Stepwise changes to a two-helix minibinder on an AAA family ATPase

Target, an AAA family ATPase (possibly one domain of it): MKPAIFFISGTSGSGKSTLVELLKKKLLIVKVYDLDEEGVPEGADENWRRMKTNYWLEKAVNYFSKGKSTIICGVIVPEEVKNCPNYSNLLNVNYGFIRIDETEIRRRLNLRDWSSEQVEGNVIWAQHLERYVKAEKNHLIVDGVKNSPTELAEKFTEWIKKEIESF

Starting binder, a 68-residue minibinder: KKKRRSSEDRRFQRRFRSFMARLRKLLKKLDSSDSSSSSSDELHRLIPRELRRFQDLLYQYRRLRRRQ

Here is the predicted structure of the unmutated complex.
Amino acid sequence: MKPAIFFISGTSGSGKSTLVELLKKKLLIVKVYDLDEEGVPEGADENWRRMKTNYWLEKAVNYFSKGKSTIICGVIVPEEVKNCPNYSNLLNVNYGFIRIDETEIRRRLNLRDWSSEQVEGNVIWAQHLERYVKAEKNHLIVDGVKNSPTELAEKFTEWIKKEIESF
Amino acid sequence: KKKRRSSEDRRFQRRFRSFMARLRKLLKKLDSSDSSSSSSDELHRLIPRELRRFQDLLYQYRRLRRRQ
């Protein structure tokens, strides 16, 4: 069994935090992190992002020696992962995405009283991030509108177990 | 109605507005550009970077709101 790392993304309002909680309960031998709990310093640039992403890759390698795979949830761009020094040390990198269509993104974020600029930016981000994830060989996209939180977690769990077993 | 930290909230909203103005211009240029040109390559590099910056700003704003 080789080390596996899973990057699971979605825009604000997609249910990432709930998914993190459920995955922790379903996958006891997998370390699950929520990037939204960490700060981003003002002035952070591409180098800071590369170093931070590489830090997460180092953690994944370390947990493999303990028999554990790693799931990282948050705002993750595949090219940022690929530009890390530790990327060449990984053989099993996987990308997940919680899809929320534009109409539902607008509905959910307007209920939170987000400004039109914040809502529009999230719509654009979701569209582009989905495209980046779809371009990866190993990916899973799950519809976050058609699936309840429990169904989302079940589908991601099945995928994660399958990818770990096949490696 | 009491508005605590409204000046800080207004500052964030101006930054979001400024960012969205930049992003709309980049997307418009991409839609009109030749897909094989060096301009198109630069836009494909710049747009993810701006979207990342948007998300980072949004995270900072969400943490401010949670402190409330």
């Amino acid at each position: 069994m080789k080390p596996a790392i899973f990057f699971i993304s979605g825009t604000s309002g997609s249910g990432k935090s709930t998914l993190v909680e459920l995955l922790k309960k379903k996958l006891l031998i997998v370390k699950v992190y929520d990037l939204d709990e960490e700060g981003v310093p003002e002035g952070a640039d591409e180098n800071w992002r590369r170093m931070k992403t590489n830090y997460w890759l180092e953690k994944a390698v370390n947990y493999f020696s303990k028999g554990k795979s790693t799931i990282i949830c948050g705002v993750i761009v595949p090219e940022e992962v690929k530009n890390c020094p530790n990327y060449s040390n990984l053989l099993n990198v996987n990308y997940g995405f919680i899809r929320i269509d534009e109409t539902e993104i607008r509905r959910r974020l307007n209920l939170r009283d987000w400004s039109s600029e914040q809502v529009e930016g999230n719509v654009i981000w979701a569209q582009h991030l989905e495209r980046y994830v779809k371009a990866e060989k190993n990916h899973l996209i799950v519809d976050g509108v058609k699936n309840s939180p429990t169904e989302l977690a079940e589908k991601f769990t099945e995928w994660i177990k399958k990818e770990i077993e096949s490696f | 109605k009491k508005k605590r930290r409204s000046s800080e909230d207004r500052r964030f909203q101006r930054r979001f507005r400024s960012f969205m103005a930049r992003l709309r211009k980049l997307l418009k240029k991409l839609d009109s550009s030749d897909s094989s040109s060096s301009s198109s390559d630069e836009l494909h590099r710049l747009i993810p970077r701006e979207l990342r910056r948007f998300q980072d700003l949004l995270y900072q704003y969400r943490r401010l709101r949670r402190r409330q």

AAA family proteins use the energy of ATP to do mechanical work on other molecules. Everything below, structures and outcomes alike, was computed; no binding was ever measured.

The binder is two helices joined by a serine-rich loop, and both helices touched the target at the start. On helix 1, Phe16, Arg17, Met20, Leu23, Arg24 and Leu27 ran along target helical residues Glu117, Gln118, Glu120, Gly121 and Ile124. Helix 2 covered more varied ground: target Trp125, His128 and Tyr132, the acidic Glu46 and Glu80, the basic Arg49, and loop residues around Asp36, Val40, Val75 and Trp114. The site therefore mixes nonpolar and aromatic surface with charges of both signs. Each step below was made on the parent, the best design so far.

1. The first step was Arg49→Lys/Leu51→Tyr, both on helix 2. Binder Arg49 packed against target Glu46, and Leu51 against target Trp125 and His128. Predicted affinity decreased, so the parent stayed as it was. Lys49 still lay on Glu46, while Tyr51 kept Trp125 but lost His128. A larger, more polar side chain may suit this nonpolar spot less well than Leu, though the two swaps were not separated.

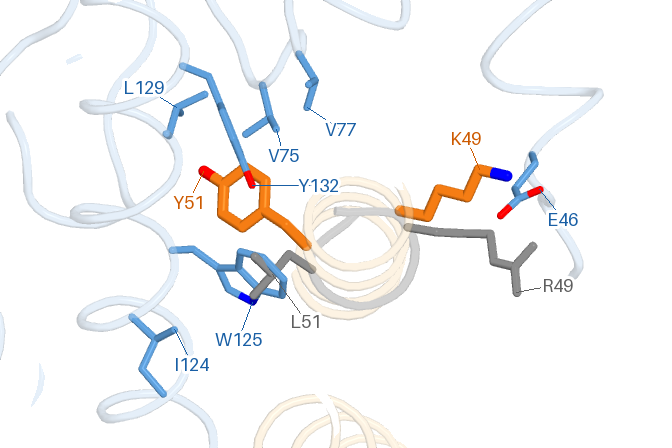
Close-up of Arg49→Lys/Leu51→Tyr, with old side chains gray, new ones orange and target residues, including Glu46, Trp125 and Tyr132, blue. These views use one predicted model apiece and draw its polar contacts as dashes; a bond that most other predictions lack is treated as absent in the text.

2. Next came Tyr61→Trp on helix 2, where Tyr61 packed on target Gln118. Predicted affinity increased, and the Trp61 design became the parent. Trp61 kept Gln118 and added target Trp114, while binder Arg65 gained a hydrogen bond to the backbone of target Arg112. The likely reason is the larger aromatic surface now facing Trp114.

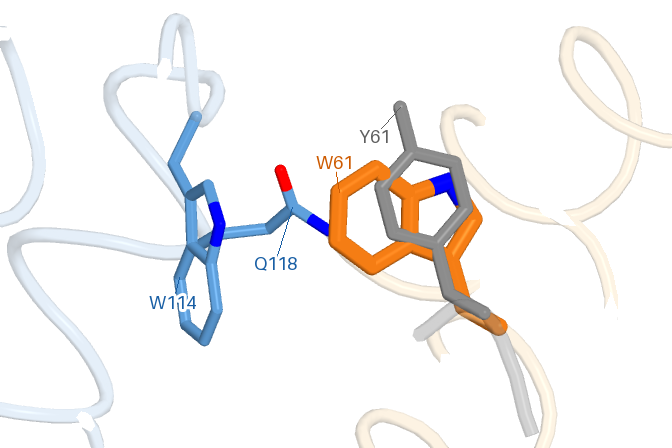
Close-up of Tyr61→Trp beside target Trp114 and Gln118.

3. The swap here was Arg62→Gln. Arg62, on helix 2, hydrogen-bonded to target Ser12 and packed on target Trp114. It was predicted to be harmless, with no real change, and the parent was kept. Gln62 still packed on Trp114 but lost Ser12. Binder Gln55 gained a hydrogen bond to target Trp125, and Tyr59 one to the backbone of target Val75, which may have made up the difference.

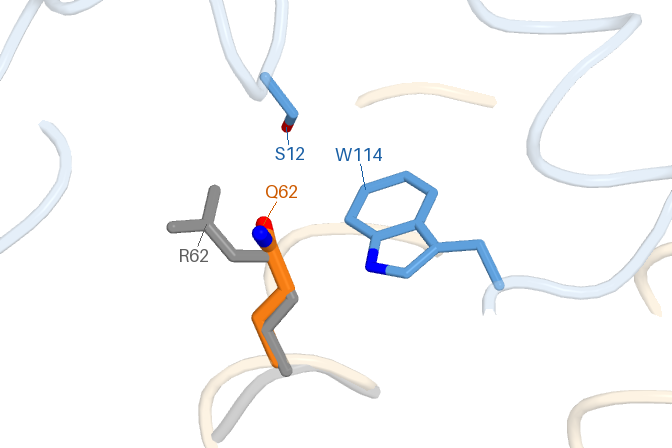
Close-up of Arg62→Gln beside target Ser12 and Trp114.

4. This step paired Gln13→Arg on helix 1 with Arg52→Glu on helix 2. Gln13 hydrogen-bonded to target Ser115. Arg52 formed a salt bridge with target Glu80 and a hydrogen bond to the backbone of target Val75, despite lying near the like-charged target Arg49. The pair was predicted to be harmful, and the parent stood. Arg13 made little contact with Ser115. Glu52 now paired with target Arg49 but sat near Glu80, so reversing the charge probably exchanged one repulsion for another. Which swap cost more is unknown.

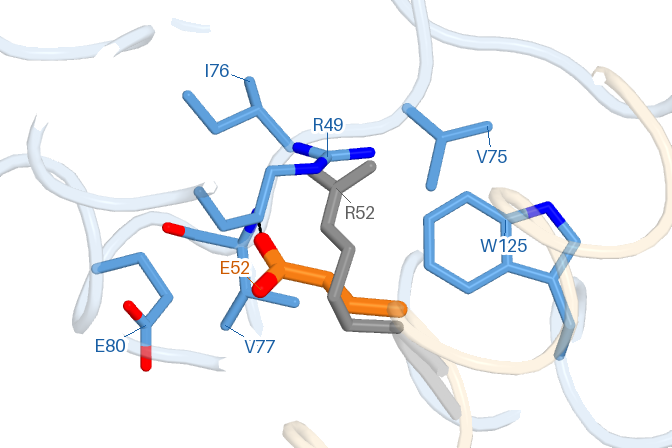
Close-up of Arg52→Glu among target Arg49, Val75, Val77 and Glu80.

5. Arg17→Lys followed, on helix 1, where Arg17 packed on target Glu117. Predicted affinity was essentially unchanged, and the parent was retained. Lys17 packed on the same glutamate, and the retained positive charge probably explains the tolerance.

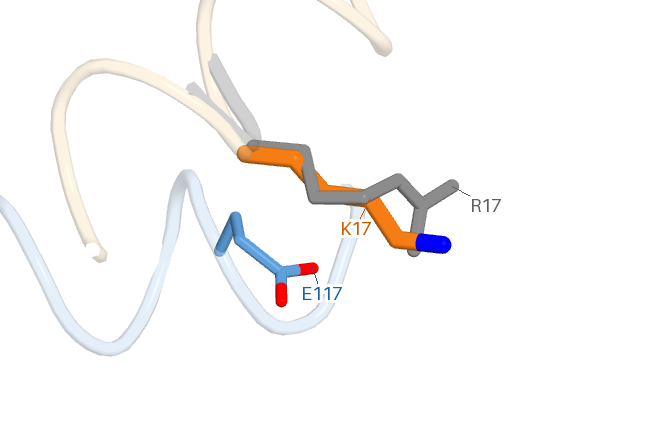
Close-up of Arg17→Lys beside target Glu117.

6. Phe16→Trp and Leu51→Gln were made together. Phe16, on helix 1, packed on target Gln118; Leu51 packed on target Ile124, Trp125 and His128. Predicted affinity decreased sharply, and the parent was unchanged. The model could not place either new side chain with confidence, so there are no reliable new contacts to discuss. Polar Gln in a nonpolar setting is a plausible culprit, but Trp16 cannot be excluded.

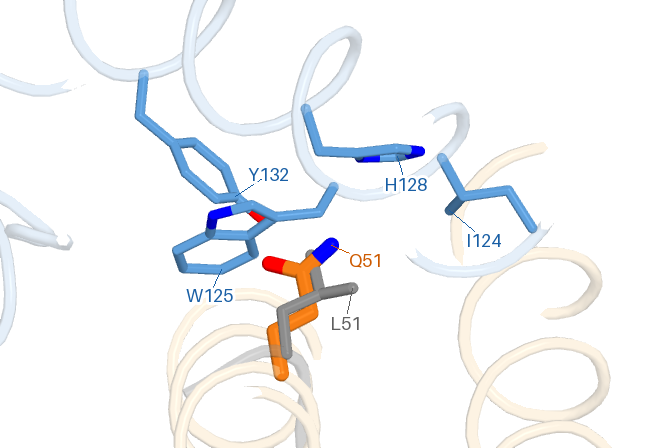
Close-up of Leu51→Gln near target Ile124, Trp125, His128 and Tyr132.

7. Leu51→Met/Arg62→Ser touched two helix 2 positions. Leu51 packed on target Ile124, Trp125 and His128, while Arg62 hydrogen-bonded to target Ser12 and packed on Trp114. The pair was predicted to be harmless, neither better nor worse, and was not carried forward. Met51 kept all three of Leu51's partners, as might be expected of another flexible, nonpolar side chain. Ser62 made no lasting contact with the target.

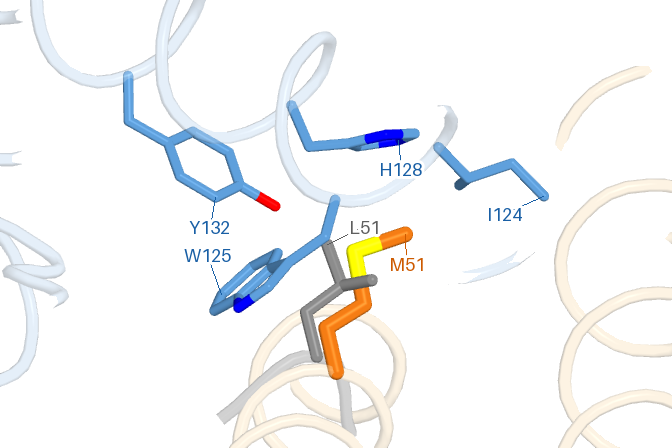
Close-up of Leu51→Met beside target Ile124, Trp125, His128 and Tyr132.

8. In Leu30→Lys, the old residue, near the end of helix 1, had no steady contact with the target. Predicted affinity held level, and the parent remained. Lys30 came near target Arg131, which carries the same charge; any repulsion was apparently too mild to matter.

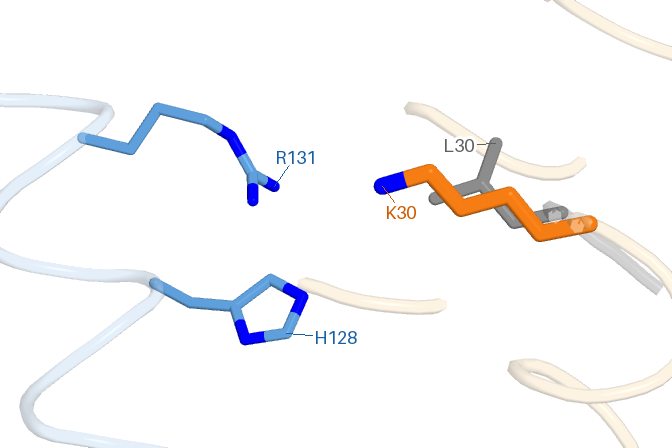
Close-up of Leu30→Lys near target His128 and Arg131.

9. Tyr59→Asp changed a helix 2 residue that hydrogen-bonded to target Asp36 and packed on Asp36, Val40 and Val75. The swap was predicted to be harmless, without a gain, so the parent kept Tyr59. Asp59 packed only on Val40 and hydrogen-bonded to its backbone. That polar contact may have offset the lost aromatic surface.

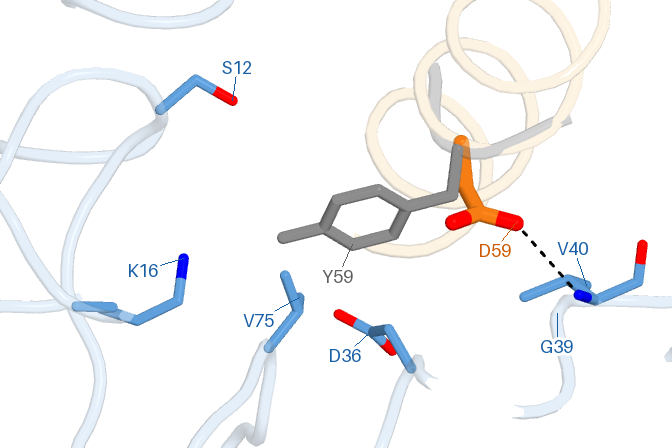
Close-up of Tyr59→Asp near target Asp36, Gly39, Val40 and Val75.

10. Arg17→Ser/Phe54→Tyr altered one residue on each helix. Arg17 packed on target Glu117, and Phe54 on target Gln118, Gly121 and Asn122. Predicted affinity decreased, and the parent was kept. Ser17 hardly reached Glu117, whereas Tyr54 still packed on Gln118 and Gly121 and gained hydrogen bonds to the Gln118 backbone and to Asn122. Loss of the positive charge facing Glu117 is the likelier cause, though the step does not prove it.

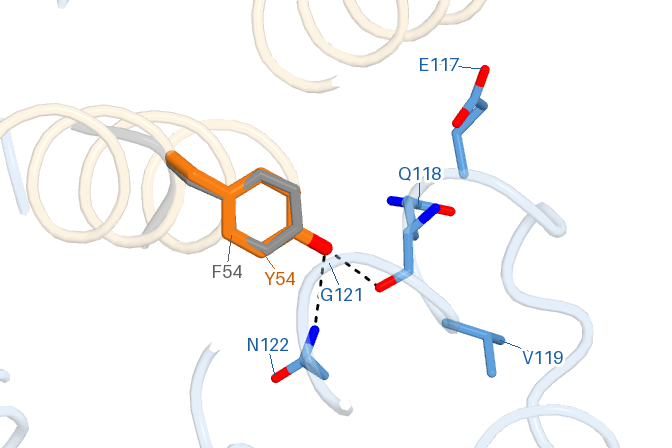
Close-up of Phe54→Tyr beside target Gln118, Gly121 and Asn122.

11. His44→Glu/Pro48→Leu changed two positions near the start of helix 2. His44 had no steady target contact; Pro48 packed on target Tyr132. Predicted affinity increased, and both swaps passed into the new parent. Glu44 formed a salt bridge with target Arg131, and Leu48 packed on target Val77, Glu79 and Tyr132. Opposite charge at one position and more nonpolar surface at the other both look favorable, but their shares cannot be told apart.

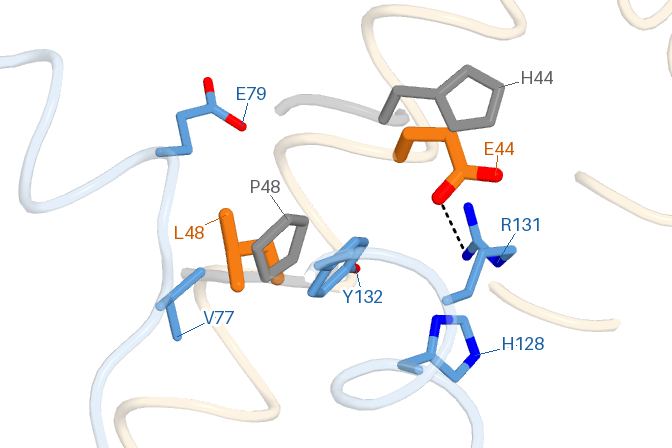
Close-up of His44→Glu/Pro48→Leu with target Val77, Glu79, Arg131 and Tyr132.

12. Phe16→Arg was combined with Trp61→Leu. Phe16 packed on target Gln118, and Trp61 on target Trp114 and Gln118. The pair was predicted to be strongly harmful, and the parent did not change. Arg16 kept Gln118 and gained a salt bridge with target Glu117, but Leu61 scarcely met Gln118 and lost Trp114. Binder Arg62 also came away from Trp114. The missing aromatic surface of Trp61 is a reasonable suspect, though Arg16 may have contributed.

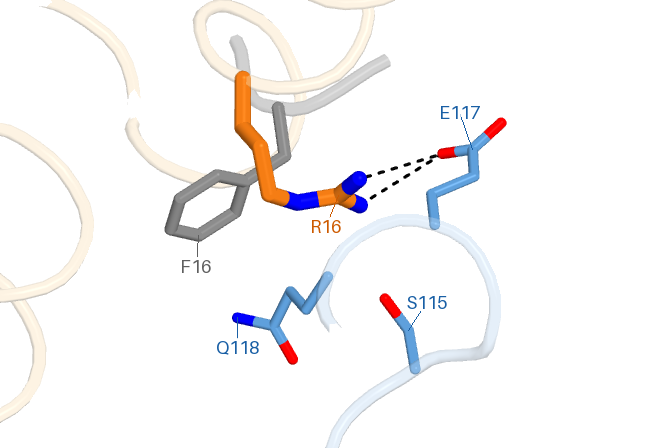
Close-up of Phe16→Arg near target Ser115, Glu117 and Gln118.

13. Lys3→Arg/Gln60→Tyr came next. Lys3, in a loop, only grazed target Asp113; Gln60, on helix 2, packed on target Val40 and hydrogen-bonded to the backbones of Val40 and Pro41. Predicted affinity stayed about the same, and the parent was retained. Arg3 had no steady contact. Tyr60 packed on Pro41 and Glu42 and hydrogen-bonded to Glu42, while binder Arg15 and Arg24 gained salt bridges with Glu42 and Glu117. The contacts do not explain why these additions brought no benefit.

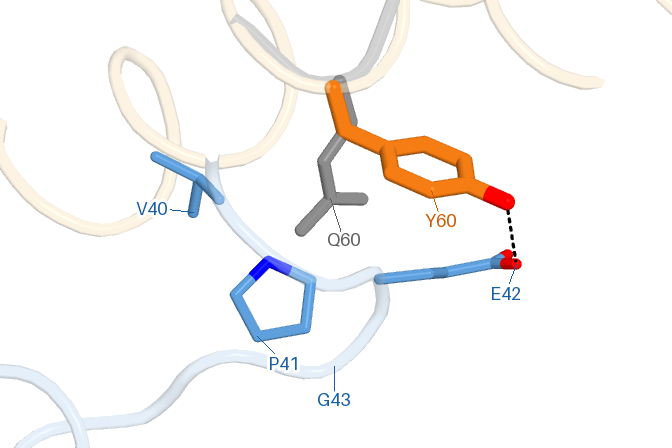
Close-up of Gln60→Tyr beside target Val40, Pro41 and Glu42.

14. Arg63→Ala shortened a helix 2 side chain that packed on target Gly39. It was predicted to be harmless, and the parent kept its arginine. Ala63 had no steady contact with the target, so the Gly39 contact probably contributed little.

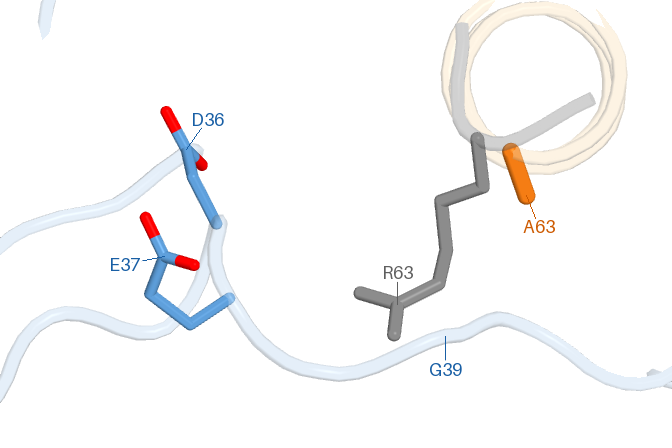
Close-up of Arg63→Ala near target Asp36, Glu37 and Gly39.

15. Arg15→Lys/Leu51→Arg joined a helix 1 position to a helix 2 one. Arg15 had only a glancing contact with target Glu42, and Leu51 packed on target Ile124, Trp125 and His128. Predicted affinity fell steeply, leaving the parent in place. Lys15 gained a salt bridge with Glu42. Arg51 kept Trp125 and His128, with a hydrogen bond to His128, but lost Ile124. Placing a charge in this largely nonpolar pocket is the likelier problem.

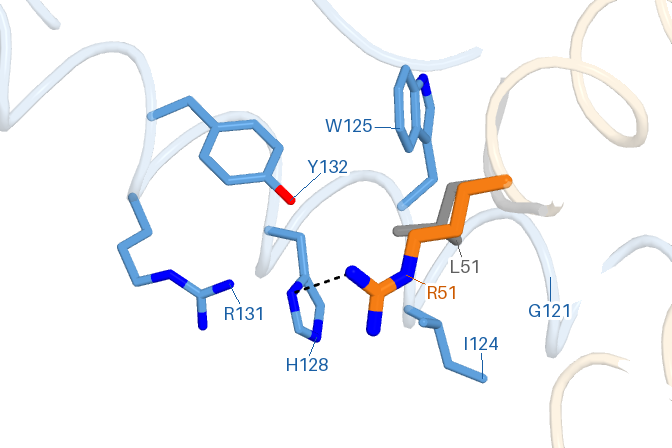
Close-up of Leu51→Arg among target Ile124, Trp125, His128 and Arg131.

16. Leu51→Lys was made alone, so its effect was isolated. Leu51 had the same three partners: target Ile124, Trp125 and His128. The swap was predicted to be harmful, and leucine stayed in the parent. Lys51 lost Ile124 but kept packing on Trp125 and His128, and it hydrogen-bonded to His128 and Tyr132. Those polar contacts evidently did not repay the cost, probably that of burying a charge beside nonpolar surface.

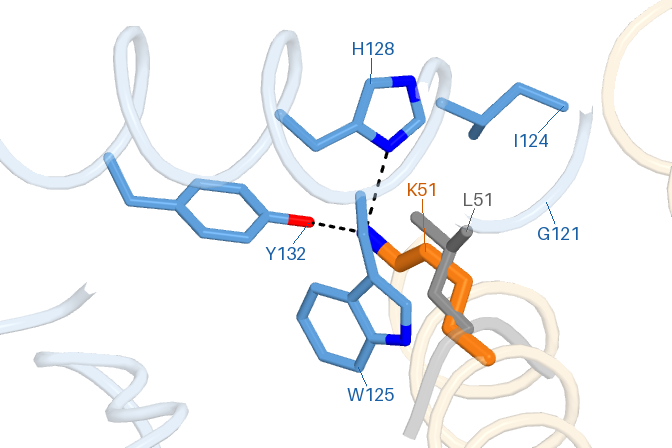
Close-up of Leu51→Lys beside target Ile124, Trp125, His128 and Tyr132.

17. Arg15→Asn removed a positive charge from helix 1, where Arg15 lay loosely near target Glu42. Predicted affinity was effectively unaltered, and the parent was kept. Asn15 had no steady target contact, which fits the weak hold Arg15 had there.

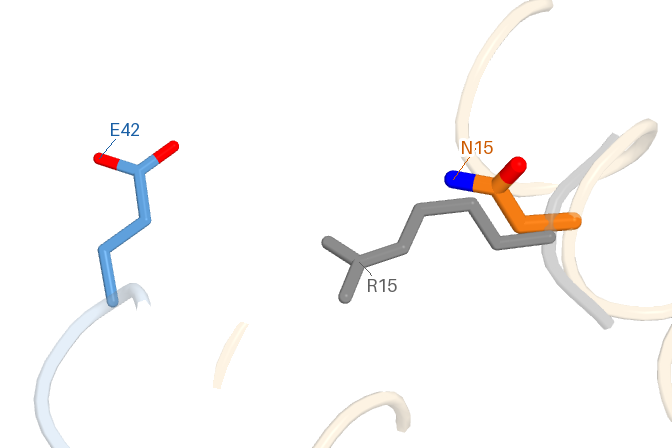
Close-up of Arg15→Asn near target Glu42.

18. Phe16→Thr/Phe54→Met replaced an aromatic residue on each helix. Phe16 packed on target Gln118, and Phe54 on target Gln118 and Gly121. The pair was predicted to be harmless, and the parent remained. Thr16 packed on Glu117 and Gln118, while Met54 kept only Gly121. Binder Arg24 gained a salt bridge with Glu117, which may have compensated.

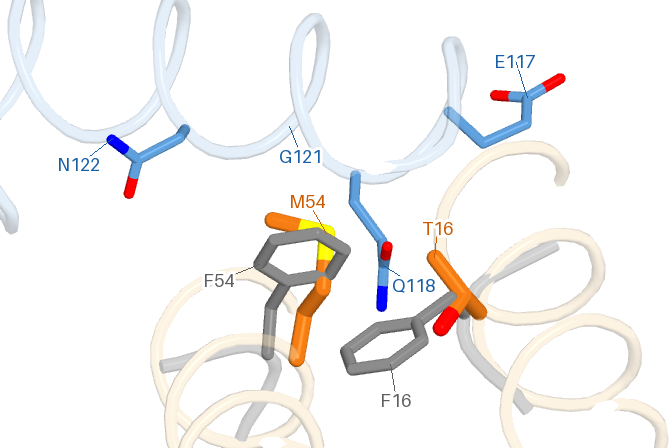
Close-up of Phe16→Thr/Phe54→Met beside target Glu117, Gln118, Gly121 and Asn122.

19. Asp56→Tyr/Tyr59→Asp changed two nearby helix 2 residues. Asp56 packed on target Val40 and formed a salt bridge with target Arg49; Tyr59 hydrogen-bonded to target Asp36 and packed on Val40 and Val75. Predicted affinity increased, and the pair was carried forward. Tyr56 packed on target Val40, Ala44, Asp45, Trp48 and Arg49 and hydrogen-bonded to the Asp45 backbone. Asp59 kept Val40 but lay near the like-charged Asp36. Since Tyr59→Asp alone had been neutral in an earlier parent, the broad aromatic contact of Tyr56 is the likelier source of the gain, though it was never tested alone.

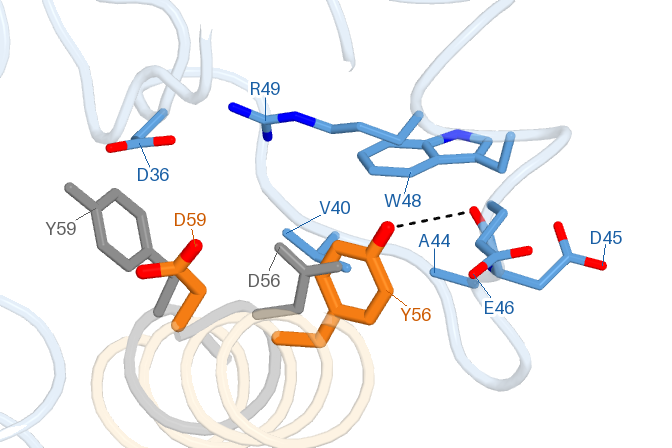
Close-up of Asp56→Tyr/Tyr59→Asp with target Asp36, Val40, Asp45, Trp48 and Arg49.

That last parent was the best design overall. It carries His44→Glu, Pro48→Leu, Asp56→Tyr, Tyr59→Asp and Tyr61→Trp, and its predicted affinity is far higher than that of the starting binder.

Final binder: KKKRRSSEDRRFQRRFRSFMARLRKLLKKLDSSDSSSSSSDELERLILRELRRFQYLLDQWRRLRRRQ

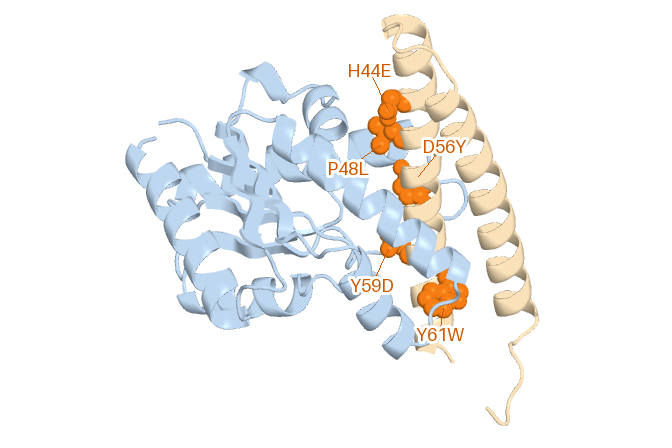
The whole final complex, with the target pale blue, the binder pale orange and the side chains that differ from the start shown as orange spheres.

What this target wants from a binder

The predictions favor a nonpolar, uncharged side chain at binder position 51, against target Ile124, Trp125 and His128. Leu served best and Met was tolerated; Lys was harmful by itself, and Arg, Gln and Tyr all appeared in weaker designs, though always with a second swap. Extra hydrogen bonds did not rescue a charge there.

Broad aromatic side chains are favored at position 61, facing target Trp114 and Gln118, and probably at position 56, over target Val40, Ala44 and Trp48. The case for Trp61 rests on a single swap; that for Tyr56 comes from a pair.

Charge should complement the target. A positive residue at position 17 suits Glu117, with Arg and Lys equivalent, and Arg52 suits Glu80. Glu44 opposite Arg131 and Leu48 against Val77 and Tyr132 arrived together, so both are worth keeping without ranking them. Avoid reversing the charge at position 52 or losing it at position 17, although the evidence for each comes from paired swaps.

Other positions look forgiving. Single swaps at 15, 30, 62 and 63 changed little, as did Tyr59→Asp, so these are places to adjust other properties of the binder. Phe16 and Phe54 also tolerated replacement when Thr and Met went in together, so neither aromatic ring seems essential. Finally, more contacts did not always mean stronger predicted binding: the kind of side chain, and what it faced, mattered more.